# Mutating a minibinder against a bacterial nucleoside hydrolase

Target, a bacterial nucleoside hydrolase: MKRIILDCDTGVDDALALLLAMRSPELSVAAITTVSGNTTAALAARNTLLTLALLGEGPFPPVARGETAPLERGLVTAAHVHGGDGLGGITKLRDADGSRRYPEPAPGLDPRDGPDLILDTVGRFPDAITLIATGPLTNVARTIIRSPARMRRVKELIVMGGAFRVYGNTTPVAEFNIFADPHAAQLVLDFGLPLTLVPLDVTESVCLMRPEVEALAEGAPLARFVRDVTREYTDYHARRDGFPGCYLHDPITVALAIDPTLLESAAAFVQVETTGDVTLGQTVADLRPGKRARPNARVCTAIDAERFLALFRERVMGTE

Starting binder: SYEEELEEFKELFEEYEESTDDSDDELIEFYEFIIELIKKLGLKHFDMLIDFYEDKIEELRNR

All structures and binding effects here are computed predictions, not laboratory measurements.

## 1. L43R/F46L

Does L43R/F46L strengthen binding? The binder's loop residue Leu43 rests against target Leu71, Glu72 and His183, while its Phe46, in helix 3, meets target Leu71, Arg142 and Ile145.

Prediction: No, binding gets far weaker.

No reliable bound arrangement emerges. Adding charge and removing a ring may disrupt this partly hydrophobic patch. The starting design remains the current lead.

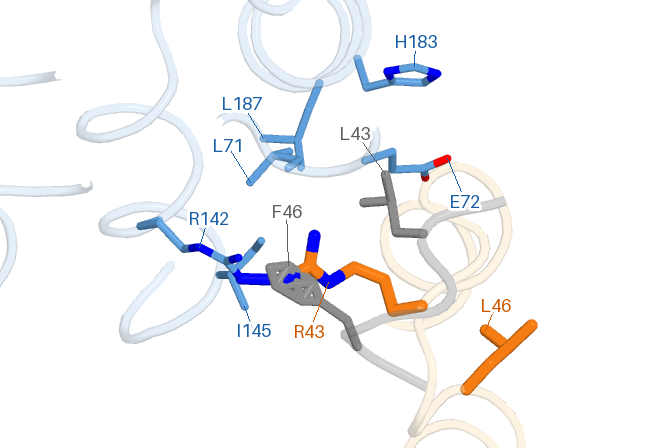
L43R/F46L near target Leu71, Glu72, Ile145 and His183, with old side chains gray, new ones orange and target residues blue. Each close-up shows one of several predicted models, with close polar atoms joined by dashes; the discussion ignores those that don't recur across predictions.

## 2. Y16W/Y53M

Does Y16W/Y53M make a better or worse binder? In helix 1, binder Tyr16 hydrogen-bonds to target Asp116 and touches Leu119, Ser147 and Arg150. In helix 3, binder Tyr53 hydrogen-bonds to the target's Ile145 backbone.

Prediction: A far worse binder.

The variant cannot be placed with confidence. Both hydroxyls disappear, so lost hydrogen bonds are a plausible cause.

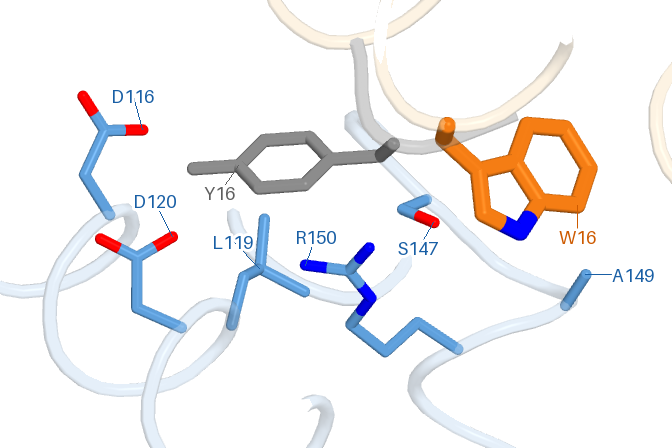
Y16W beside target Asp116, Leu119, Ser147 and Arg150.

## 3. L12Y/E17Y/K44A/F46I

Does L12Y/E17Y/K44A/F46I hurt binding? In binder helix 1, Leu12 touches target Asp116, and Glu17 grazes target Ser147 and Ala149. Binder Lys44 makes a backbone hydrogen bond to target Glu72, and binder Phe46 meets target Leu71, Arg142 and Ile145.

Prediction: Yes, binding suffers badly.

No convincing complex forms. Losing Phe46 is again a suspect, though any of the four mutations could contribute.

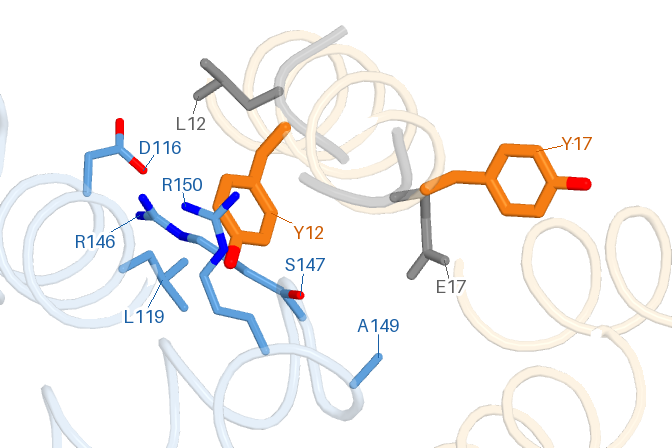
L12Y/E17Y, overlaid on the earlier pose, near target Asp116, Ser147 and Ala149.

## 4. L12N/F30Y

Would L12N/F30Y improve, impair or maintain binding? Binder Leu12 lies against target Asp116, and binder Phe30, in helix 2, covers target Pro148, Ala149 and Arg152.

Prediction: It likely improves binding.

Binder Asn12 now hydrogen-bonds to target Asp116, while Tyr30 keeps the old ring's partners. The gain comes despite binder Glu8 approaching that same negative aspartate. An amide suits a carboxylate neighbor, but neither mutation can be credited alone. This variant becomes the current lead.

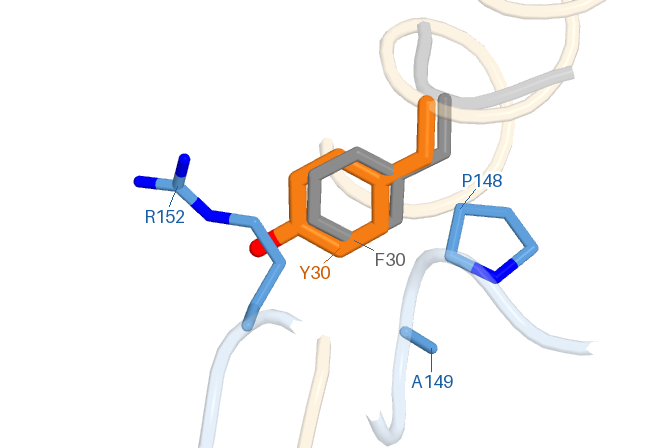
F30Y beside target Pro148, Ala149 and Arg152.

## 5. F33A/L41V

Is the F33A/L41V variant a weaker or stronger partner? In binder helix 2, Phe33 contacts target Asp190 and Phe191, and Leu41 contacts target Gln186 and Leu187.

Prediction: Apparently neither.

Binder Ala33 loses touch, while Val41 keeps both partners and adds target His183. Binder Leu37 reaches target Phe191, perhaps compensating for the missing ring. Neither mutation is kept.

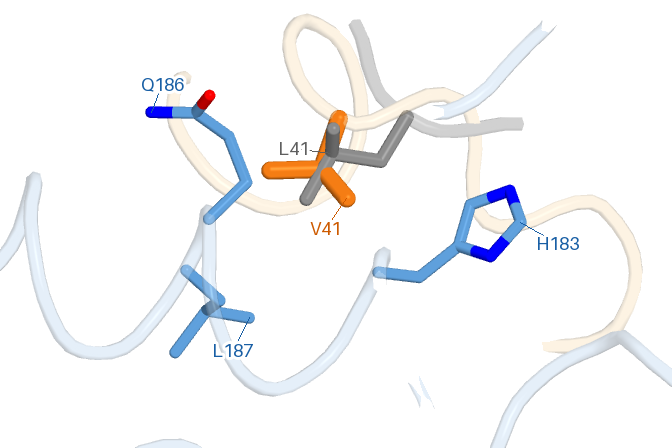
L41V with target His183, Gln186 and Leu187.

## 6. F9R/Y16P/K40E/F46S

Does F9R/Y16P/K40E/F46S strengthen binding? On the binder, Phe9 in helix 1 touches target Arg146, Tyr16 hydrogen-bonds to target Asp116, Lys40 in helix 2 forms a salt bridge with target Asp190, and Phe46 meets the target's Leu71 patch.

Prediction: No, binding gets much weaker.

The variant finds no dependable position. Proline may distort helix 1, both new charges could face like charges, and serine offers little hydrophobic surface.

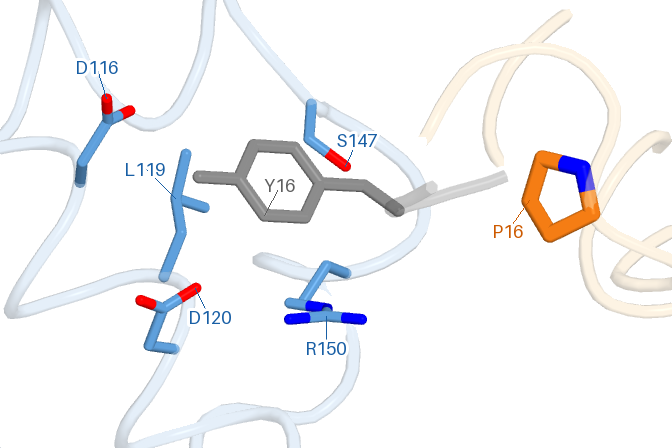
Y16P, overlaid on the earlier pose, near target Asp116, Leu119 and Arg150.

## 7. F33H/L37Y

Is the binder better or worse with F33H/L37Y? Its Phe33 meets target Asp190 and Phe191, and its Leu37, one helical turn along, meets target Leu187 and Asp190.

Prediction: Neither; it stays comparable.

Binder His33 only skims target Arg152. Binder Tyr37 adds contact with target Phe191 and a hydrogen bond to the Asp190 backbone, but the binder's Lys40 salt bridge disappears. Gains and losses may cancel, and the current lead stands.

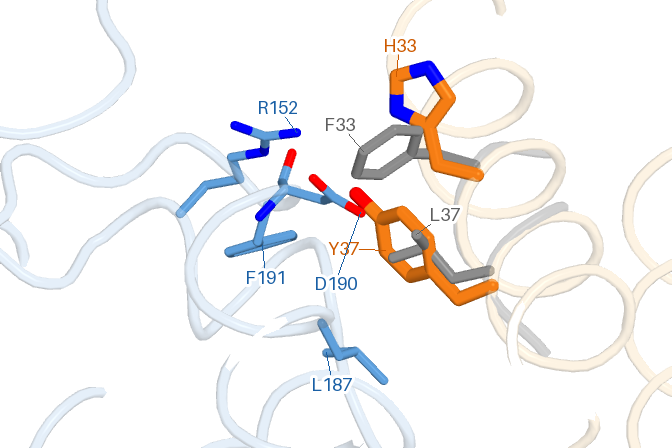
F33H/L37Y among target Arg152, Leu187, Asp190 and Phe191.

## 8. D22N/F33L

Before D22N/F33L goes on an order sheet, does it hurt binding? The binder's loop residue Asp22 brushes target Ala149, and its Phe33 leans on target Asp190 and Phe191.

Prediction: No, it actually helps.

Binder Asn22 remains peripheral, Leu33 retains target Phe191, and binder Glu5 gains a salt bridge to target Arg142. Leucine may fit this spot more comfortably, although the contacts do not settle the cause. Both mutations join the current lead.

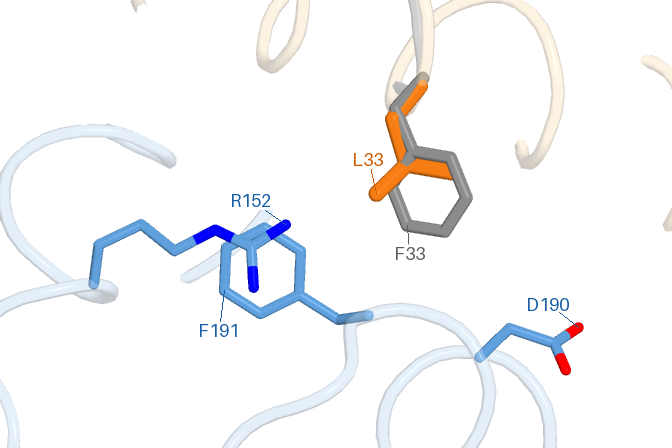
F33L near target Arg152, Asp190 and Phe191.

## 9. T20V/D55E

Does T20V/D55E give a weaker or stronger partner? The binder's loop residue Thr20 sits against target Ala149 and Arg150, while its Asp55, in helix 3, has no lasting contact.

Prediction: Neither, it appears.

Binder Val20 merely grazes target Arg153, and Glu55 stays uninvolved. Threonine's particular contacts seem dispensable when a similarly sized residue replaces it. The current lead is unchanged.

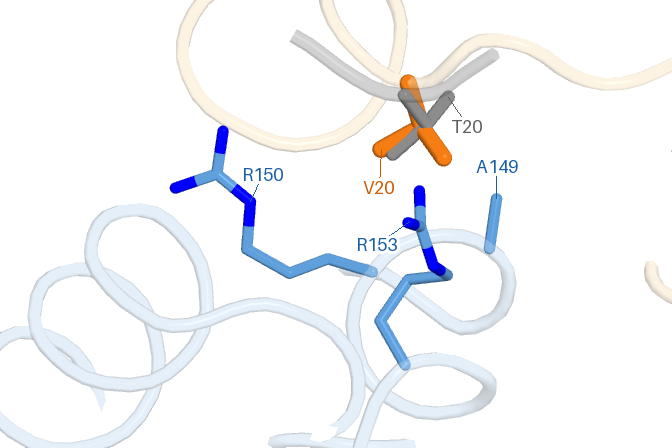
T20V with target Ala149, Arg150 and Arg153.

## 10. N12L/S19D/N22D/Y30L

Will N12L/S19D/N22D/Y30L improve, impair or maintain binding? In the current lead, Asn12 and Asn22 lightly touch target Asp116 and Ala149, respectively. Binder Ser19, in helix 1, hydrogen-bonds to target Arg150, and binder Tyr30 covers target Pro148, Ala149 and Arg152.

Prediction: It likely maintains binding.

On the binder, Asp19 loses the hydrogen bond and Asp22 stays peripheral. Leu12 contacts target Asp116 and Arg146, and Leu30 adds target Phe191. Extra packing may offset lost polar contacts, so neither asparagine looks essential. The variant is set aside.

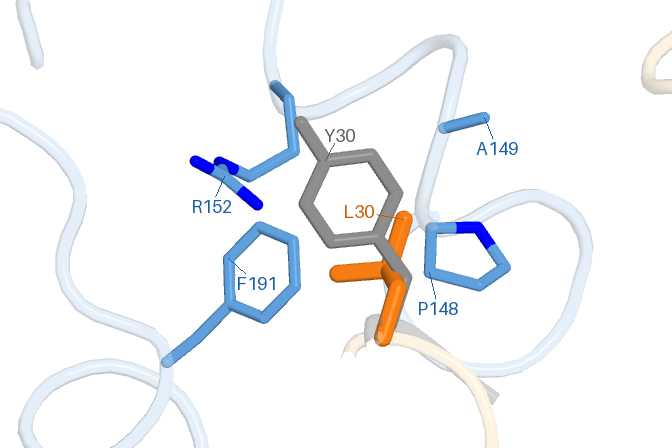
Y30L beside target Pro148, Ala149, Arg152 and Phe191.

## 11. E17A/L37K

Does E17A/L37K strengthen binding? Binder Glu17 now hydrogen-bonds to target Ser147, and binder Leu37 rests on target Leu187 and Asp190.

Prediction: No, binding gets far weaker.

The binder docks differently. Its Ala17 makes no stable contact, while its Lys37 forms a salt bridge with target Asp241, touches Phe243 and hydrogen-bonds to Tyr247. Losing a hydrogen bond and placing charge beside target Leu187 may together disfavor the original site.

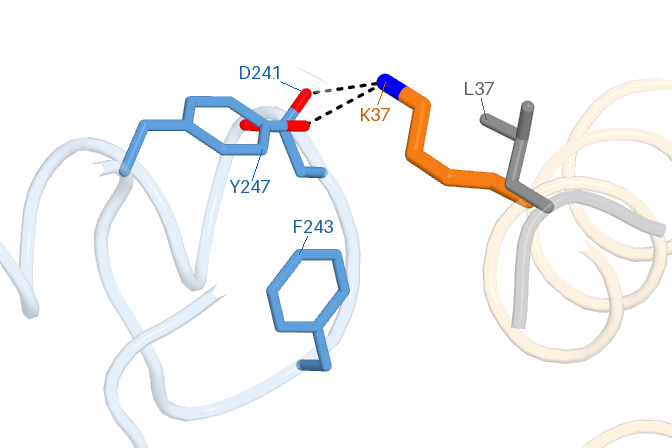
L37K, with the earlier binder overlaid on the variant's pose, near target Asp241, Phe243 and Tyr247.

## 12. F9W/Y16I/N22W/L43K

Does F9W/Y16I/N22W/L43K yield a better or worse binder? On the binder, Phe9 touches target Arg146, Tyr16 spans target Asp116, Leu119, Ser147 and Arg150, Asn22 brushes target Ala149, and Leu43 meets target Leu71, Glu72 and His183.

Prediction: A worse binder.

Binder Trp9 and Trp22 hydrogen-bond to the target backbone at Arg146 and Ala149, respectively. However, Ile16 retains only target Arg150, and Lys43 only target Glu72. Those losses probably outweigh what the tryptophans add.

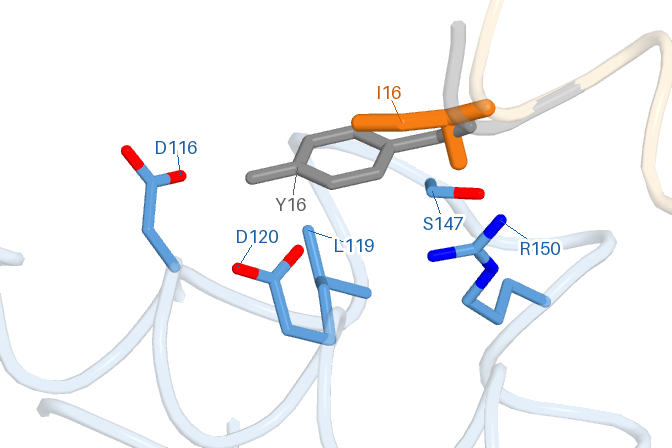
Y16I near target Asp116, Leu119, Ser147 and Arg150.

## 13. E15Y/I34M/L37I/I38L

Would E15Y/I34M/L37I/I38L hurt binding? Binder Glu15, in helix 1, skims target Arg150. In binder helix 2, Ile34 meets target Ile144 and Pro148, Leu37 meets target Leu187 and Asp190, and Ile38 has no consistent partner.

Prediction: No, it helps.

Binder Met34 adds target Ile145 and Phe191, and binder Ile37 also reaches Phe191. Binder Tyr15 and Leu38 graze target Asp120 and Leu187, respectively, and binder Tyr16 gains a hydrogen bond to Asp120. Fuller hydrophobic packing and one less acid near the target's aspartates could both contribute. All four mutations enter the current lead.

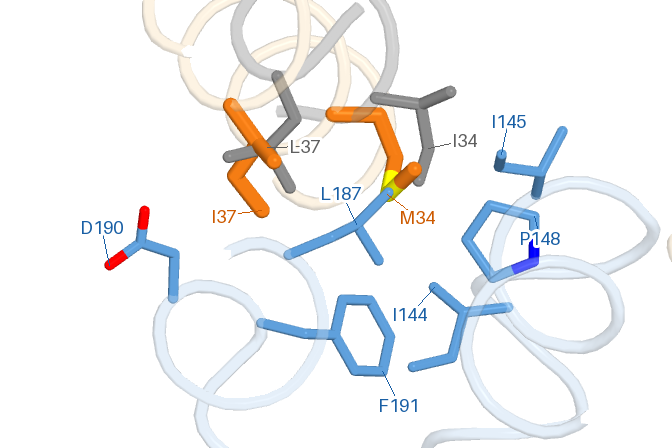
I34M/L37I among target Ile144, Ile145, Pro148, Leu187 and Phe191.

## 14. T20D/L27N

Does T20D/L27N improve, impair or maintain binding? Binder Thr20 lies against target Ala149 and Arg150, and binder Leu27, in helix 2, just reaches that alanine.

Prediction: It likely impairs binding severely.

Neither new residue holds a contact, and binder Glu17 loses its hydrogen bond to target Ser147. Since the Val20 variant shed the threonine's contacts harmlessly, the likelier causes are the added charge or a binder core loosened by Asn27.

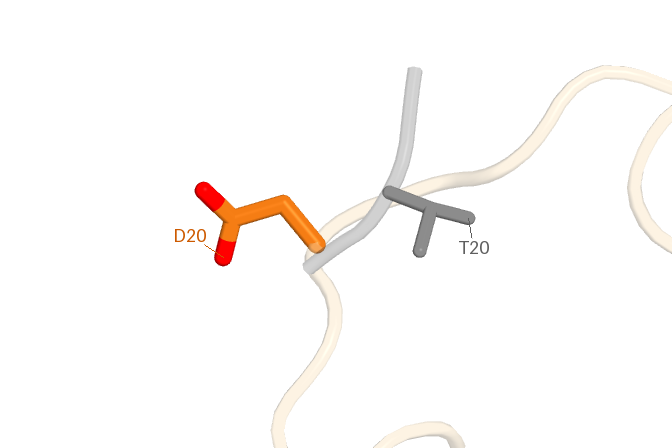
T20D, with the earlier binder overlaid on the variant's pose and no target residue close enough to draw.

## The final design

Variant 13 is the best overall, with predicted binding far better than the starting design's. It carries L12N/E15Y/D22N/F30Y/F33L/I34M/L37I/I38L.

Final sequence: SYEEELEEFKENFEYYEESTDNSDDELIEYYELMIEILKKLGLKHFDMLIDFYEDKIEELRNR

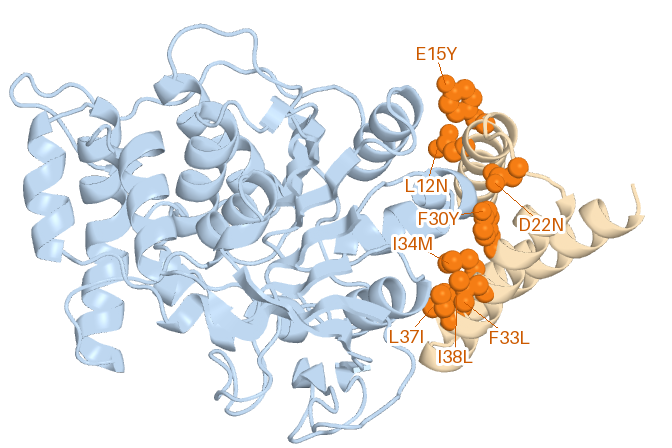
The final complex, with the target pale blue, the binder pale orange and side chains that differ from the start as orange spheres.

## What this target wants

The predictions favor a hydrophobic face on binder helix 2. Leu33, Met34, Ile37 and Leu41 together cover target Ile144, Ile145, Pro148, Leu187 and Phe191. Binder positions 30, 33 and 41 tolerate some change in size, and position 37 accepts leucine, isoleucine or tyrosine. The binder's nonpolar Leu43 and Phe46 extend the interface toward target His183 and Leu71.

Around that face, the predictions favor matched polar groups. Binder Tyr16 hydrogen-bonds to target Asp116 and Asp120, Glu17 to target Ser147, and Tyr53 to the target's Ile145 backbone. The polar contacts of binder Ser19 and Lys40 appear more replaceable.

They disfavor replacing binder Tyr16, Glu17, Phe46 or Tyr53, putting positive charge at 37 or 43, and combining an acid at 20 with a polar residue at 27. Because every variant carries several mutations, these warnings apply most firmly to the combinations tried.